User: The target is a MarR family transcriptional regulator from Pseudomonadota, possibly one domain of it: MFTVQRIYAYRPDPEQTAVFIDRLYPRGIRKEVFATALWLKDITPSANLRRWYHENPAEHFDGFVSRYHEELHGDTEQTAIRQLLELERQHGSILLLTAVKDPHHSHVSALEQFLGTSFEYRD

The starting design is an antibody Fv: VH: EVKLEESGGGLVQPGGSMKLSCVASGIEFSEYLSSWVRQSPEKGLEWVAEIGNKELGYATHYAASVKGRFTISRDDSKSSVYLQMNNLRPEDTGIYYCTTLTIGDMPKYYWGQGTSLTVSS VL: DIVLTQSPASLAVSLGQRATISCRASESASSPGDVYSNWFQQRPGQPPKLLIYADDFLHSGVPARFSGSGSGTDFSLNIHPMEEDDTAMYFCQQLSGDSETFGGGTKLEIK

Co-folded model of the target and the binder:
Amino acid sequence: MFTVQRIYAYRPDPEQTAVFIDRLYPRGIRKEVFATALWLKDITPSANLRRWYHENPAEHFDGFVSRYHEELHGDTEQTAIRQLLELERQHGSILLLTAVKDPHHSHVSALEQFLGTSFEYRD
Amino acid sequence: EVKLEESGGGLVQPGGSMKLSCVASGIEFSEYLSSWVRQSPEKGLEWVAEIGNKELGYATHYAASVKGRFTISRDDSKSSVYLQMNNLRPEDTGIYYCTTLTIGDMPKYYWGQGTSLTVSS
Amino acid sequence: DIVLTQSPASLAVSLGQRATISCRASESASSPGDVYSNWFQQRPGQPPKLLIYADDFLHSGVPARFSGSGSGTDFSLNIHPMEEDDTAMYFCQQLSGDSETFGGGTKLEIK
Repeated sequence: MFTVQRIYAYRPDPEQTAVFIDRLYPRGIRKEVFATALWLKDITPSANLRRWYHENPAEHFDGFVSRYHEELHGDTEQTAIRQLLELERQHGSILLLTAVKDPHHSHVSALEQFLGTSFEYRD
Repeated sequence: EVKLEESGGGLVQPGGSMKLSCVASGIEFSEYLSSWVRQSPEKGLEWVAEIGNKELGYATHYAASVKGRFTISRDDSKSSVYLQMNNLRPEDTGIYYCTTLTIGDMPKYYWGQGTSLTVSS
Repeated sequence: DIVLTQSPASLAVSLGQRATISCRASESASSPGDVYSNWFQQRPGQPPKLLIYADDFLHSGVPARFSGSGSGTDFSLNIHPMEEDDTAMYFCQQLSGDSETFGGGTKLEIK
């Protein structure tokens, strides 16, 4: 099971496996807090795709999802996906951390769609 | 258009106090971390202080050279950030820039035009 | 306490050629990605303007002839082809979770 939470509300719990799924370090999060999560950078959209999307998010979102799904078929991204799924299998519950303001319309929801599973989104 | 407008600079004697203000427009200021950065010929660009937004618990951080003398604060209802500077020294002389940086995965980083501070007898 | 050393302090480049400015941090990052490298341009009488964020992310409105490379301890700004409007001061910066550090600057001009 995957639960999505914004990293700004994250409180480390040694019994909770947390995985950070953004490309950029979350500015303002202290190092000791961030160190308690696995940074799975290889599952994230490329810098060029992120730049293109953020130039016009409303117009580019559908294209962003399609291109991100194409990227996720890459060797590096597939290795990251396998790592994530293995952690879920081992621990049963994975907390996905993101700095994105609206995870429902982002690479987080695009990843959810690609994996064919449902994420539980915490407000 | 995004604008950051600093004010409050001027001439002050050593040991004196000054408060700088910065008003942001064209952004939702409450979504931004804000900082002060100063520039002088001797030291170049030097970060001074930062203050997080509500999600960051309004956490503050200071450069070692100003810790204990300077206080950063913000008022999101006025889209403003402030720098209270006490016990000023000649080494604090410079142009003070207000900056804002997005919290999240979308890098938006804005700088003001600067306000000049001179600490001299 | 990290010090960023820029090199060279001054650089003259012919129009159309490549300009490369280097920045070196005084200590290694303790973990990958907890320090990000940025580049700024400053024209006389103006505030710094962001060019590159987070190593290689080209900021909105910045021409594609600007690029960043490297990360952590050693990183560089490249300008190719060099144009007349690129005459300015250039600064590197590193962000950590709770602090910022700037390089000393590089003056770039047309040869």

How does it sit?

Advisor: The structures and binding effects here all come from prediction, not measurement. Residues are numbered sequentially along each chain.

The Fv covers a largely basic patch of target loops and neighboring helices. Heavy-chain Glu50 and light-chain Glu100 form salt bridges with target Arg27, while heavy-chain Glu31, heavy-chain Glu55 and light-chain Asp34 pair with target Lys101, Arg6 and Lys31, respectively. CDR-H3 lies against target Tyr8, Leu24, His54 and Val100, CDR-L1 against target Tyr25, and CDR-L2 against target Arg51.

User: What is the predicted effect of light-chain Asp34Asn and Leu58Ile on binding?

Advisor: Neutral. In CDR-L1, Asn34 still rests on target Tyr25 but lacks the charge to pair with target Lys31. In CDR-L2, Ile58 loses leucine's packing and backbone hydrogen bond with target Arg51. These contacts seem dispensable, and the starting design remains the incumbent.

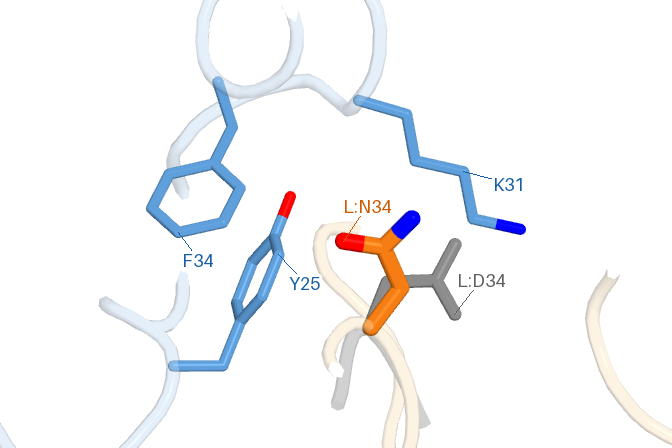
Light-chain Asp34Asn near target Tyr25 and Lys31, with the old side chain gray, the new one orange and target residues blue. Throughout, dashed lines are the polar contacts of just the one model drawn; the text counts only contacts that most of the models share.

User: With light-chain Gly33Asp and Gly97His, would the modelled complex be more or less stable?

Advisor: About equally stable. Both glycines only graze the target. Asp33 in CDR-L1 meets target Trp39 and pairs with Lys41, while His97 in CDR-L3 packs against target Tyr25 and Lys31 and makes a backbone hydrogen bond with Gly28. Heavy-chain His61 loses its hydrogen bond to target Arg30. The added contacts bring no clear gain, so the incumbent stays.

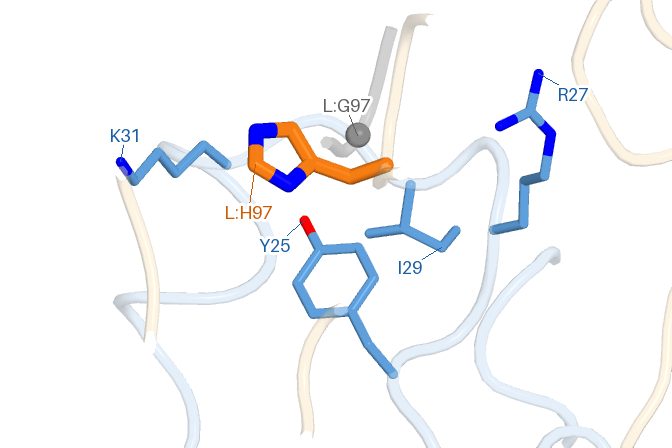
Light-chain Gly97His with target Tyr25, Arg27, Ile29 and Lys31.

User: Report the expected outcome of light-chain Pro32Arg, Tyr36Phe, Tyr53His and Leu58Phe.

Advisor: Likely comparable to the incumbent, which stands. Phe36 keeps its ring on target Tyr25 but has no hydroxyl to bond with that residue's backbone. Framework His53 loses contact with target Leu24, Phe58 only brushes target Arg51, and Arg32 is as peripheral as the proline it replaces. The contacts do not explain why these losses cost so little.

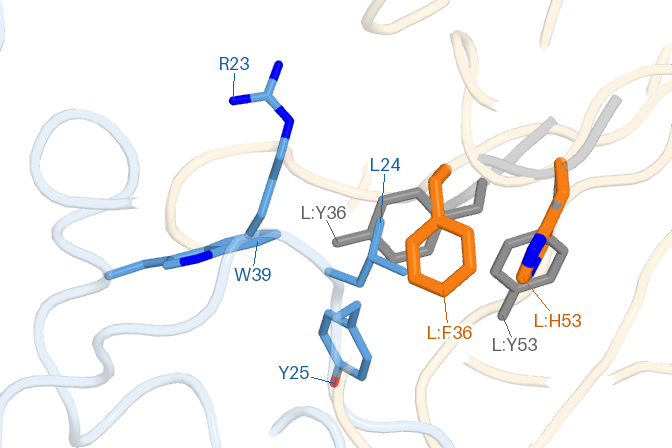
Light-chain Tyr36Phe and Tyr53His with target Arg23, Leu24, Tyr25 and Trp39.

User: True or false: light-chain Gly33Ile and Ser96Glu weaken predicted binding.

Advisor: False; it barely shifts, and neither change is kept. Glu96 in CDR-L3 retains serine's backbone hydrogen bond to target Arg27 and adds a salt bridge with target Lys31, while Ile33 hardly reaches target Trp39. Since light-chain Asp34 already pairs with that lysine, another acid may add little.

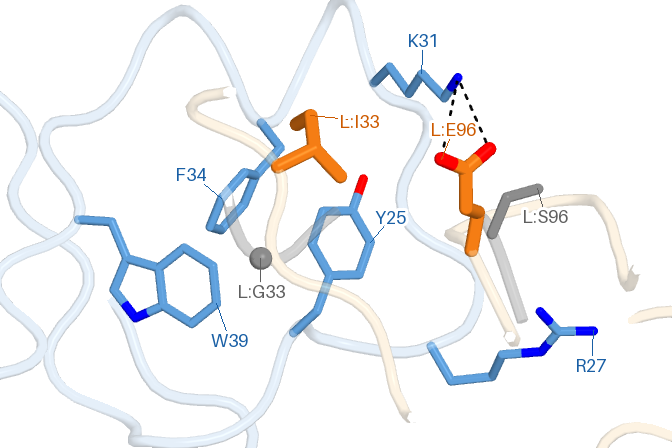
Light-chain Ser96Glu and Gly33Ile with target Tyr25, Arg27, Lys31 and Trp39.

User: What is the predicted effect of light-chain Gly33Pro and Gly97Glu?

Advisor: Positive, and this candidate becomes the incumbent. Where glycine offered little, Glu97 hydrogen-bonds to the backbone of target Lys31, despite lying near the like-charged target Glu32. Pro33 makes scant contact, but neighboring light-chain Pro32 now packs against target Trp39. Hydrogen bonds from heavy-chain His61 and light-chain Ser99 disappear. Proline may stiffen CDR-L1 while glutamate anchors CDR-L3, though their contributions cannot be separated.

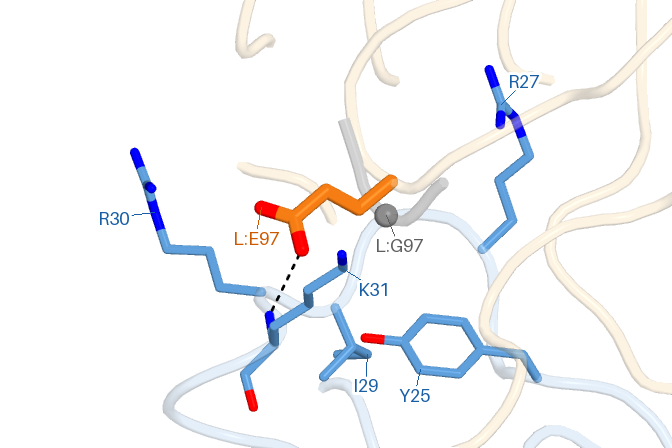
Light-chain Gly97Glu with target Tyr25, Arg27, Ile29, Arg30 and Lys31.

User: Would heavy-chain Glu55Asp with light-chain Asp34Gly, Tyr36Phe and Glu97Leu make the modelled complex more or less stable?

Advisor: Less stable, so the incumbent holds. Asp55 in CDR-H2 keeps the salt bridge with target Arg6, and Phe36 keeps packing but loses its hydrogen bonds. Gly34 gives up the salt bridge and packing with target Lys31, and Leu97 replaces the hydrogen bond to that lysine's backbone with nonpolar contact. Removing both polar links to target Lys31 is a plausible cause, but no change is isolated.

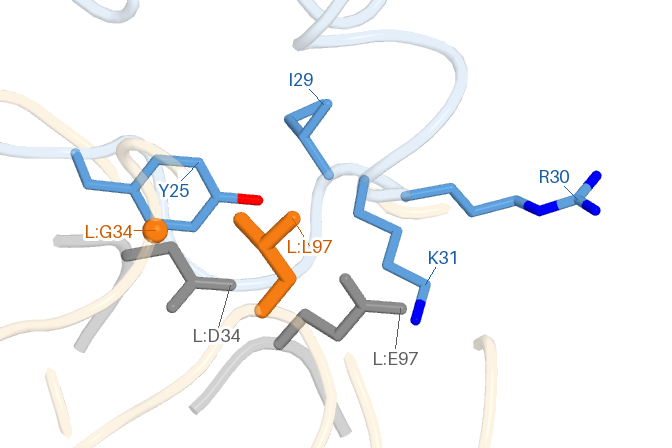
Light-chain Glu97Leu and Asp34Gly with target Tyr25, Ile29, Arg30 and Lys31.

User: What outcome is expected from light-chain Ser30Thr and Phe57Thr?

Advisor: Likely comparable to the incumbent, which stays. In CDR-L2, Phe57 lies against target Leu24 and Arg50, whereas the smaller threonine rests on target Arg51. Position 30 goes from grazing target Lys31 to no lasting contact. The aromatic ring appears replaceable.

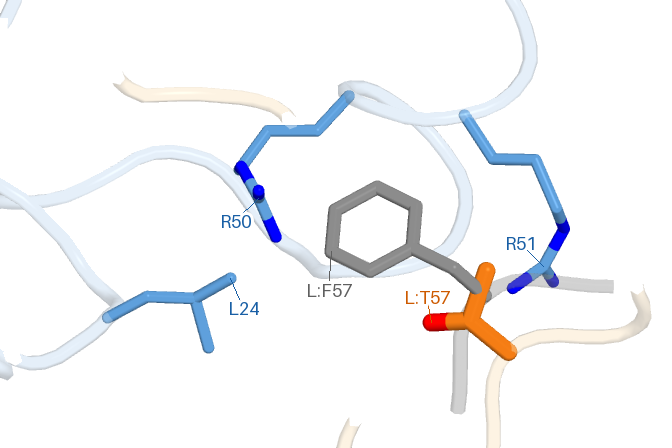
Light-chain Phe57Thr with target Leu24, Arg50 and Arg51.

User: True or false: heavy-chain Leu101Asp and Gly104Asp make a weaker predicted binder.

Advisor: False, it is predicted to be stronger, and both CDR-H3 changes carry forward. Leu101 only packs against target Arg27; aspartate keeps that contact and adds a salt bridge. Asp104 reaches target Lys101, where glycine merely skimmed target Tyr8 and Ala99. Added negative charge probably suits this basic surface, although the gain belongs to the pair.

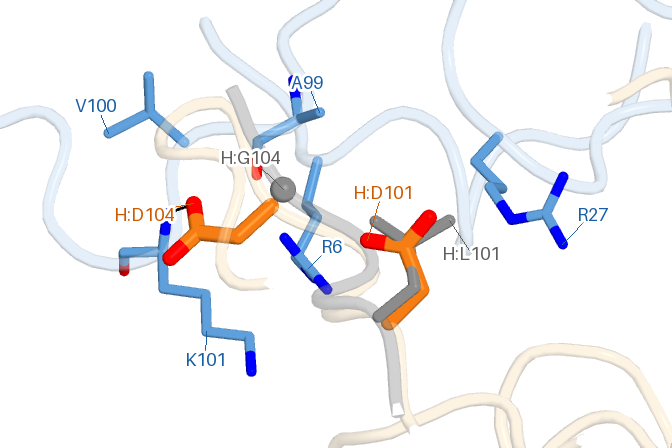
Heavy-chain Gly104Asp and Leu101Asp with target Arg6, Arg27, Val100 and Lys101.

User: How do heavy-chain Glu31Asp and Glu55Asp with light-chain Tyr36Phe and His59Ala affect predicted binding?

Advisor: Positively, and all four join the incumbent. The shorter acids preserve their salt bridges, Asp31 in CDR-H1 with target Lys101 and Asp55 with target Arg6. Phe36 sheds its hydrogen bonds but stays against target Tyr25 and Arg27. Ala59 just brushes target Arg51, where histidine had no stable contact. Heavy-chain Ile103 gains packing with target Arg27, but the contacts do not clearly explain the improvement. Glu55Asp and Tyr36Phe also appeared in an earlier losing candidate, so their company evidently matters.

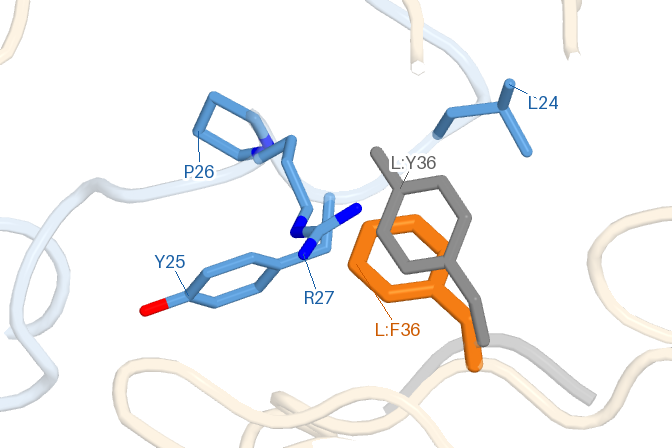
Light-chain Tyr36Phe with target Leu24, Tyr25, Pro26 and Arg27.

User: With heavy-chain Asp55Glu and Asp104Glu, would the modelled complex be more or less stable?

Advisor: About equally stable, so the aspartates stay. Glu55 retains the salt bridge with target Arg6. Glu104, like Asp104, hydrogen-bonds to the backbone of target Lys101, and it adds some packing there. Neighboring CDR-H3 residues exchange partners, but either length of acid seems to fit.

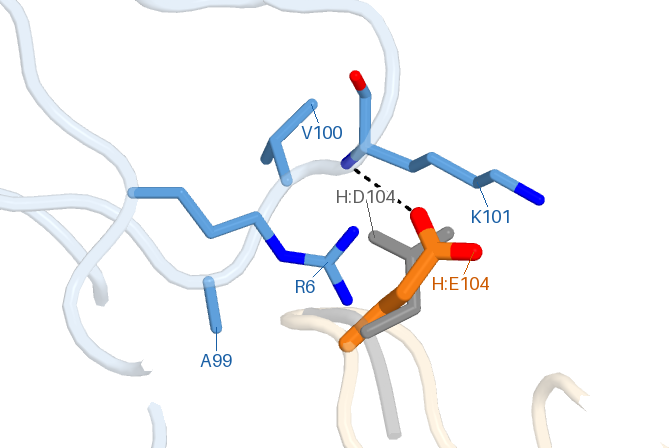
Heavy-chain Asp104Glu with target Arg6, Ala99, Val100 and Lys101.

User: Report the expected outcome of light-chain Leu58Asn and Glu100Trp.

Advisor: Likely impaired relative to the incumbent, which is retained. Asn58 loses leucine's hold on target Arg51. In CDR-L3, bulky, uncharged Trp100 forfeits the salt bridge with target Arg27, and light-chain Leu95 also loses contact with that arginine. Earlier candidates tolerate similar losses at position 58, which makes Glu100Trp the likelier cause, though it is not tested alone.

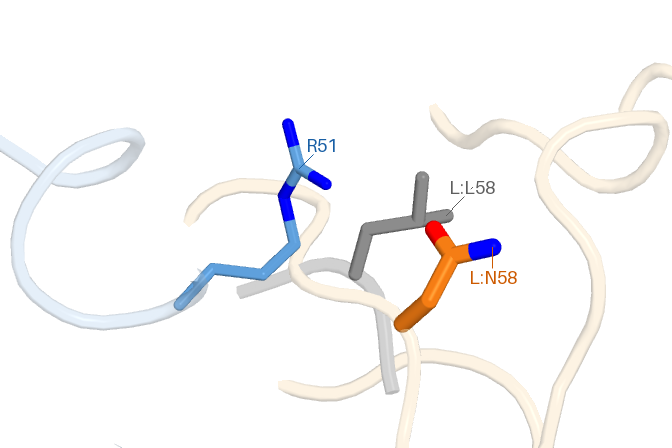
Light-chain Leu58Asn beside target Arg51.

User: True or false: light-chain Phe57Ala and Leu95Ile weaken predicted binding.

Advisor: False; it hardly moves, and the incumbent is unchanged. Alanine is too short to keep phenylalanine's contact with target Arg51, while Ile95 in CDR-L3 packs against target Arg27 as leucine does. As with threonine, the ring at position 57 seems optional.

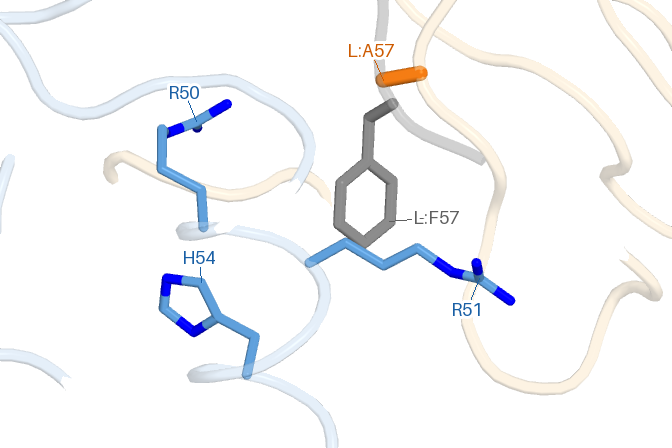
Light-chain Phe57Ala with target Arg50, Arg51 and His54.

User: What is the predicted effect of heavy-chain Lys108Arg and light-chain Tyr53Gly?

Advisor: Neutral, and neither is adopted. Arg108 in CDR-H3 keeps lysine's charge and its glancing contact with target His54. Gly53 gives up the packing against target Leu24, and some CDR-H3 hydrogen bonds rearrange. Together with the histidine variant, this suggests the framework tyrosine contributes little.

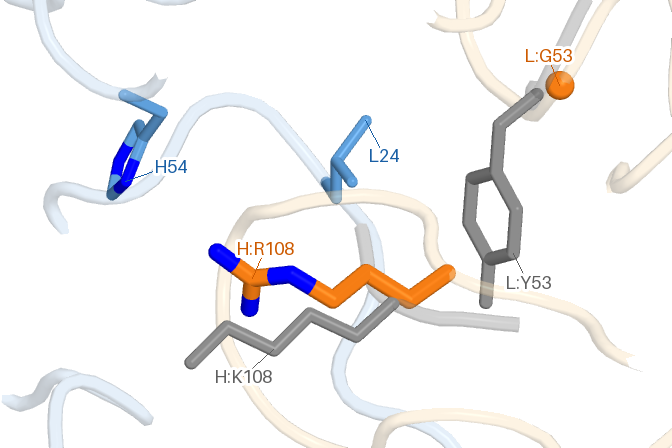
Light-chain Tyr53Gly and heavy-chain Lys108Arg with target Leu24 and His54.

User: Would heavy-chain Asp31Val, Leu56Phe and Asp105Asn with light-chain Ser60Arg make the modelled complex more or less stable?

Advisor: Much less stable, so the incumbent stays. This candidate has no reliable predicted placement, so only the old contacts can be read. Asp31 pairs with target Lys101, Leu56 fits against target Tyr8 and Gly28, and Asp105 touches target Val100 and bonds through its backbone to target Arg50. Ser60 only grazes target Glu55. Removing two acids and adding an arginine may suit a basic surface poorly, and phenylalanine may crowd its site, but the cause is unresolved.

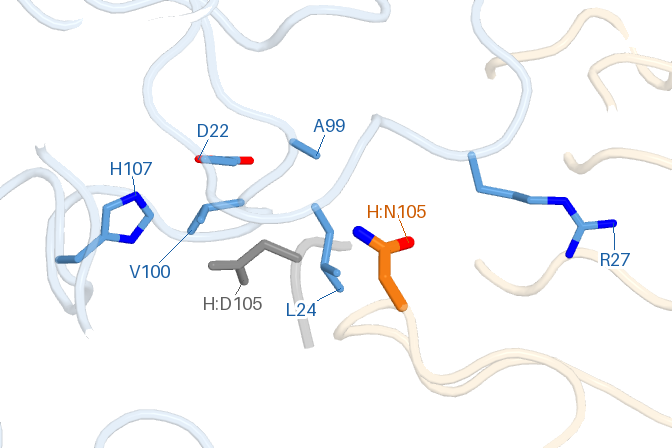
Heavy-chain Asp105Asn, laid onto the earlier design's pose, with target Asp22, Leu24, Arg27, Val100 and His107.

User: Which design is best overall?

Advisor: The one with heavy-chain Glu31Asp, Glu55Asp, Leu101Asp and Gly104Asp and light-chain Gly33Pro, Tyr36Phe, His59Ala and Gly97Glu. Its predicted binding is far better than the starting design's, and its interface is confidently modelled.

Its sequence is: VH: EVKLEESGGGLVQPGGSMKLSCVASGIEFSDYLSSWVRQSPEKGLEWVAEIGNKDLGYATHYAASVKGRFTISRDDSKSSVYLQMNNLRPEDTGIYYCTTDTIDDMPKYYWGQGTSLTVSS VL: DIVLTQSPASLAVSLGQRATISCRASESASSPPDVFSNWFQQRPGQPPKLLIYADDFLASGVPARFSGSGSGTDFSLNIHPMEEDDTAMYFCQQLSEDSETFGGGTKLEIK

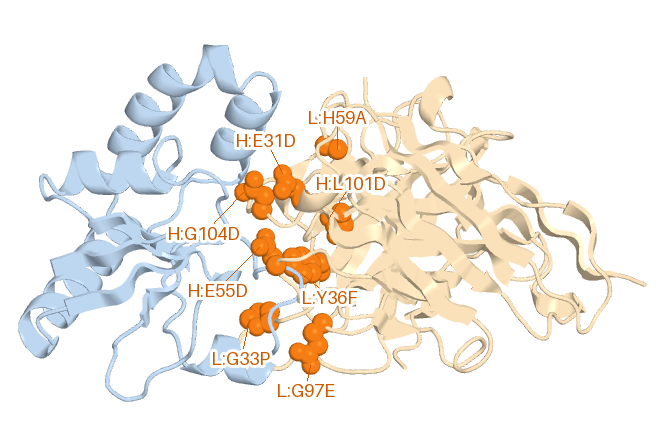
The whole final complex, with the target pale blue, the binder pale orange and the side chains that differ from the start as orange spheres.

User: What does this target want from a binder?

Advisor: The predictions favor acids facing its basic residues. Target Arg27 is the hub, paired with heavy-chain Glu50 and Asp101 and light-chain Glu100. Acids at heavy-chain 31 and 104 meet target Lys101, and one at heavy-chain 55 meets target Arg6; aspartate and glutamate both serve. Light-chain Asp34 and Glu97 hold target Lys31.

Nonpolar side chains complete the modelled fit: heavy-chain Leu56 and Ile103 on target Tyr8, heavy-chain Met106 and Pro107 on target His54 and Leu24, light-chain Pro33 on target Trp39, and a ring at light-chain 36 on target Tyr25. Light-chain 53, 57 and 58 appear tolerant of substitution.

The predictions disfavor losing both polar links to target Lys31, replacing an acid at target Arg27 with a bulky neutral residue, and removing several acids at once. These lessons are inferred from grouped changes, and an extra contact does not by itself guarantee better predicted binding.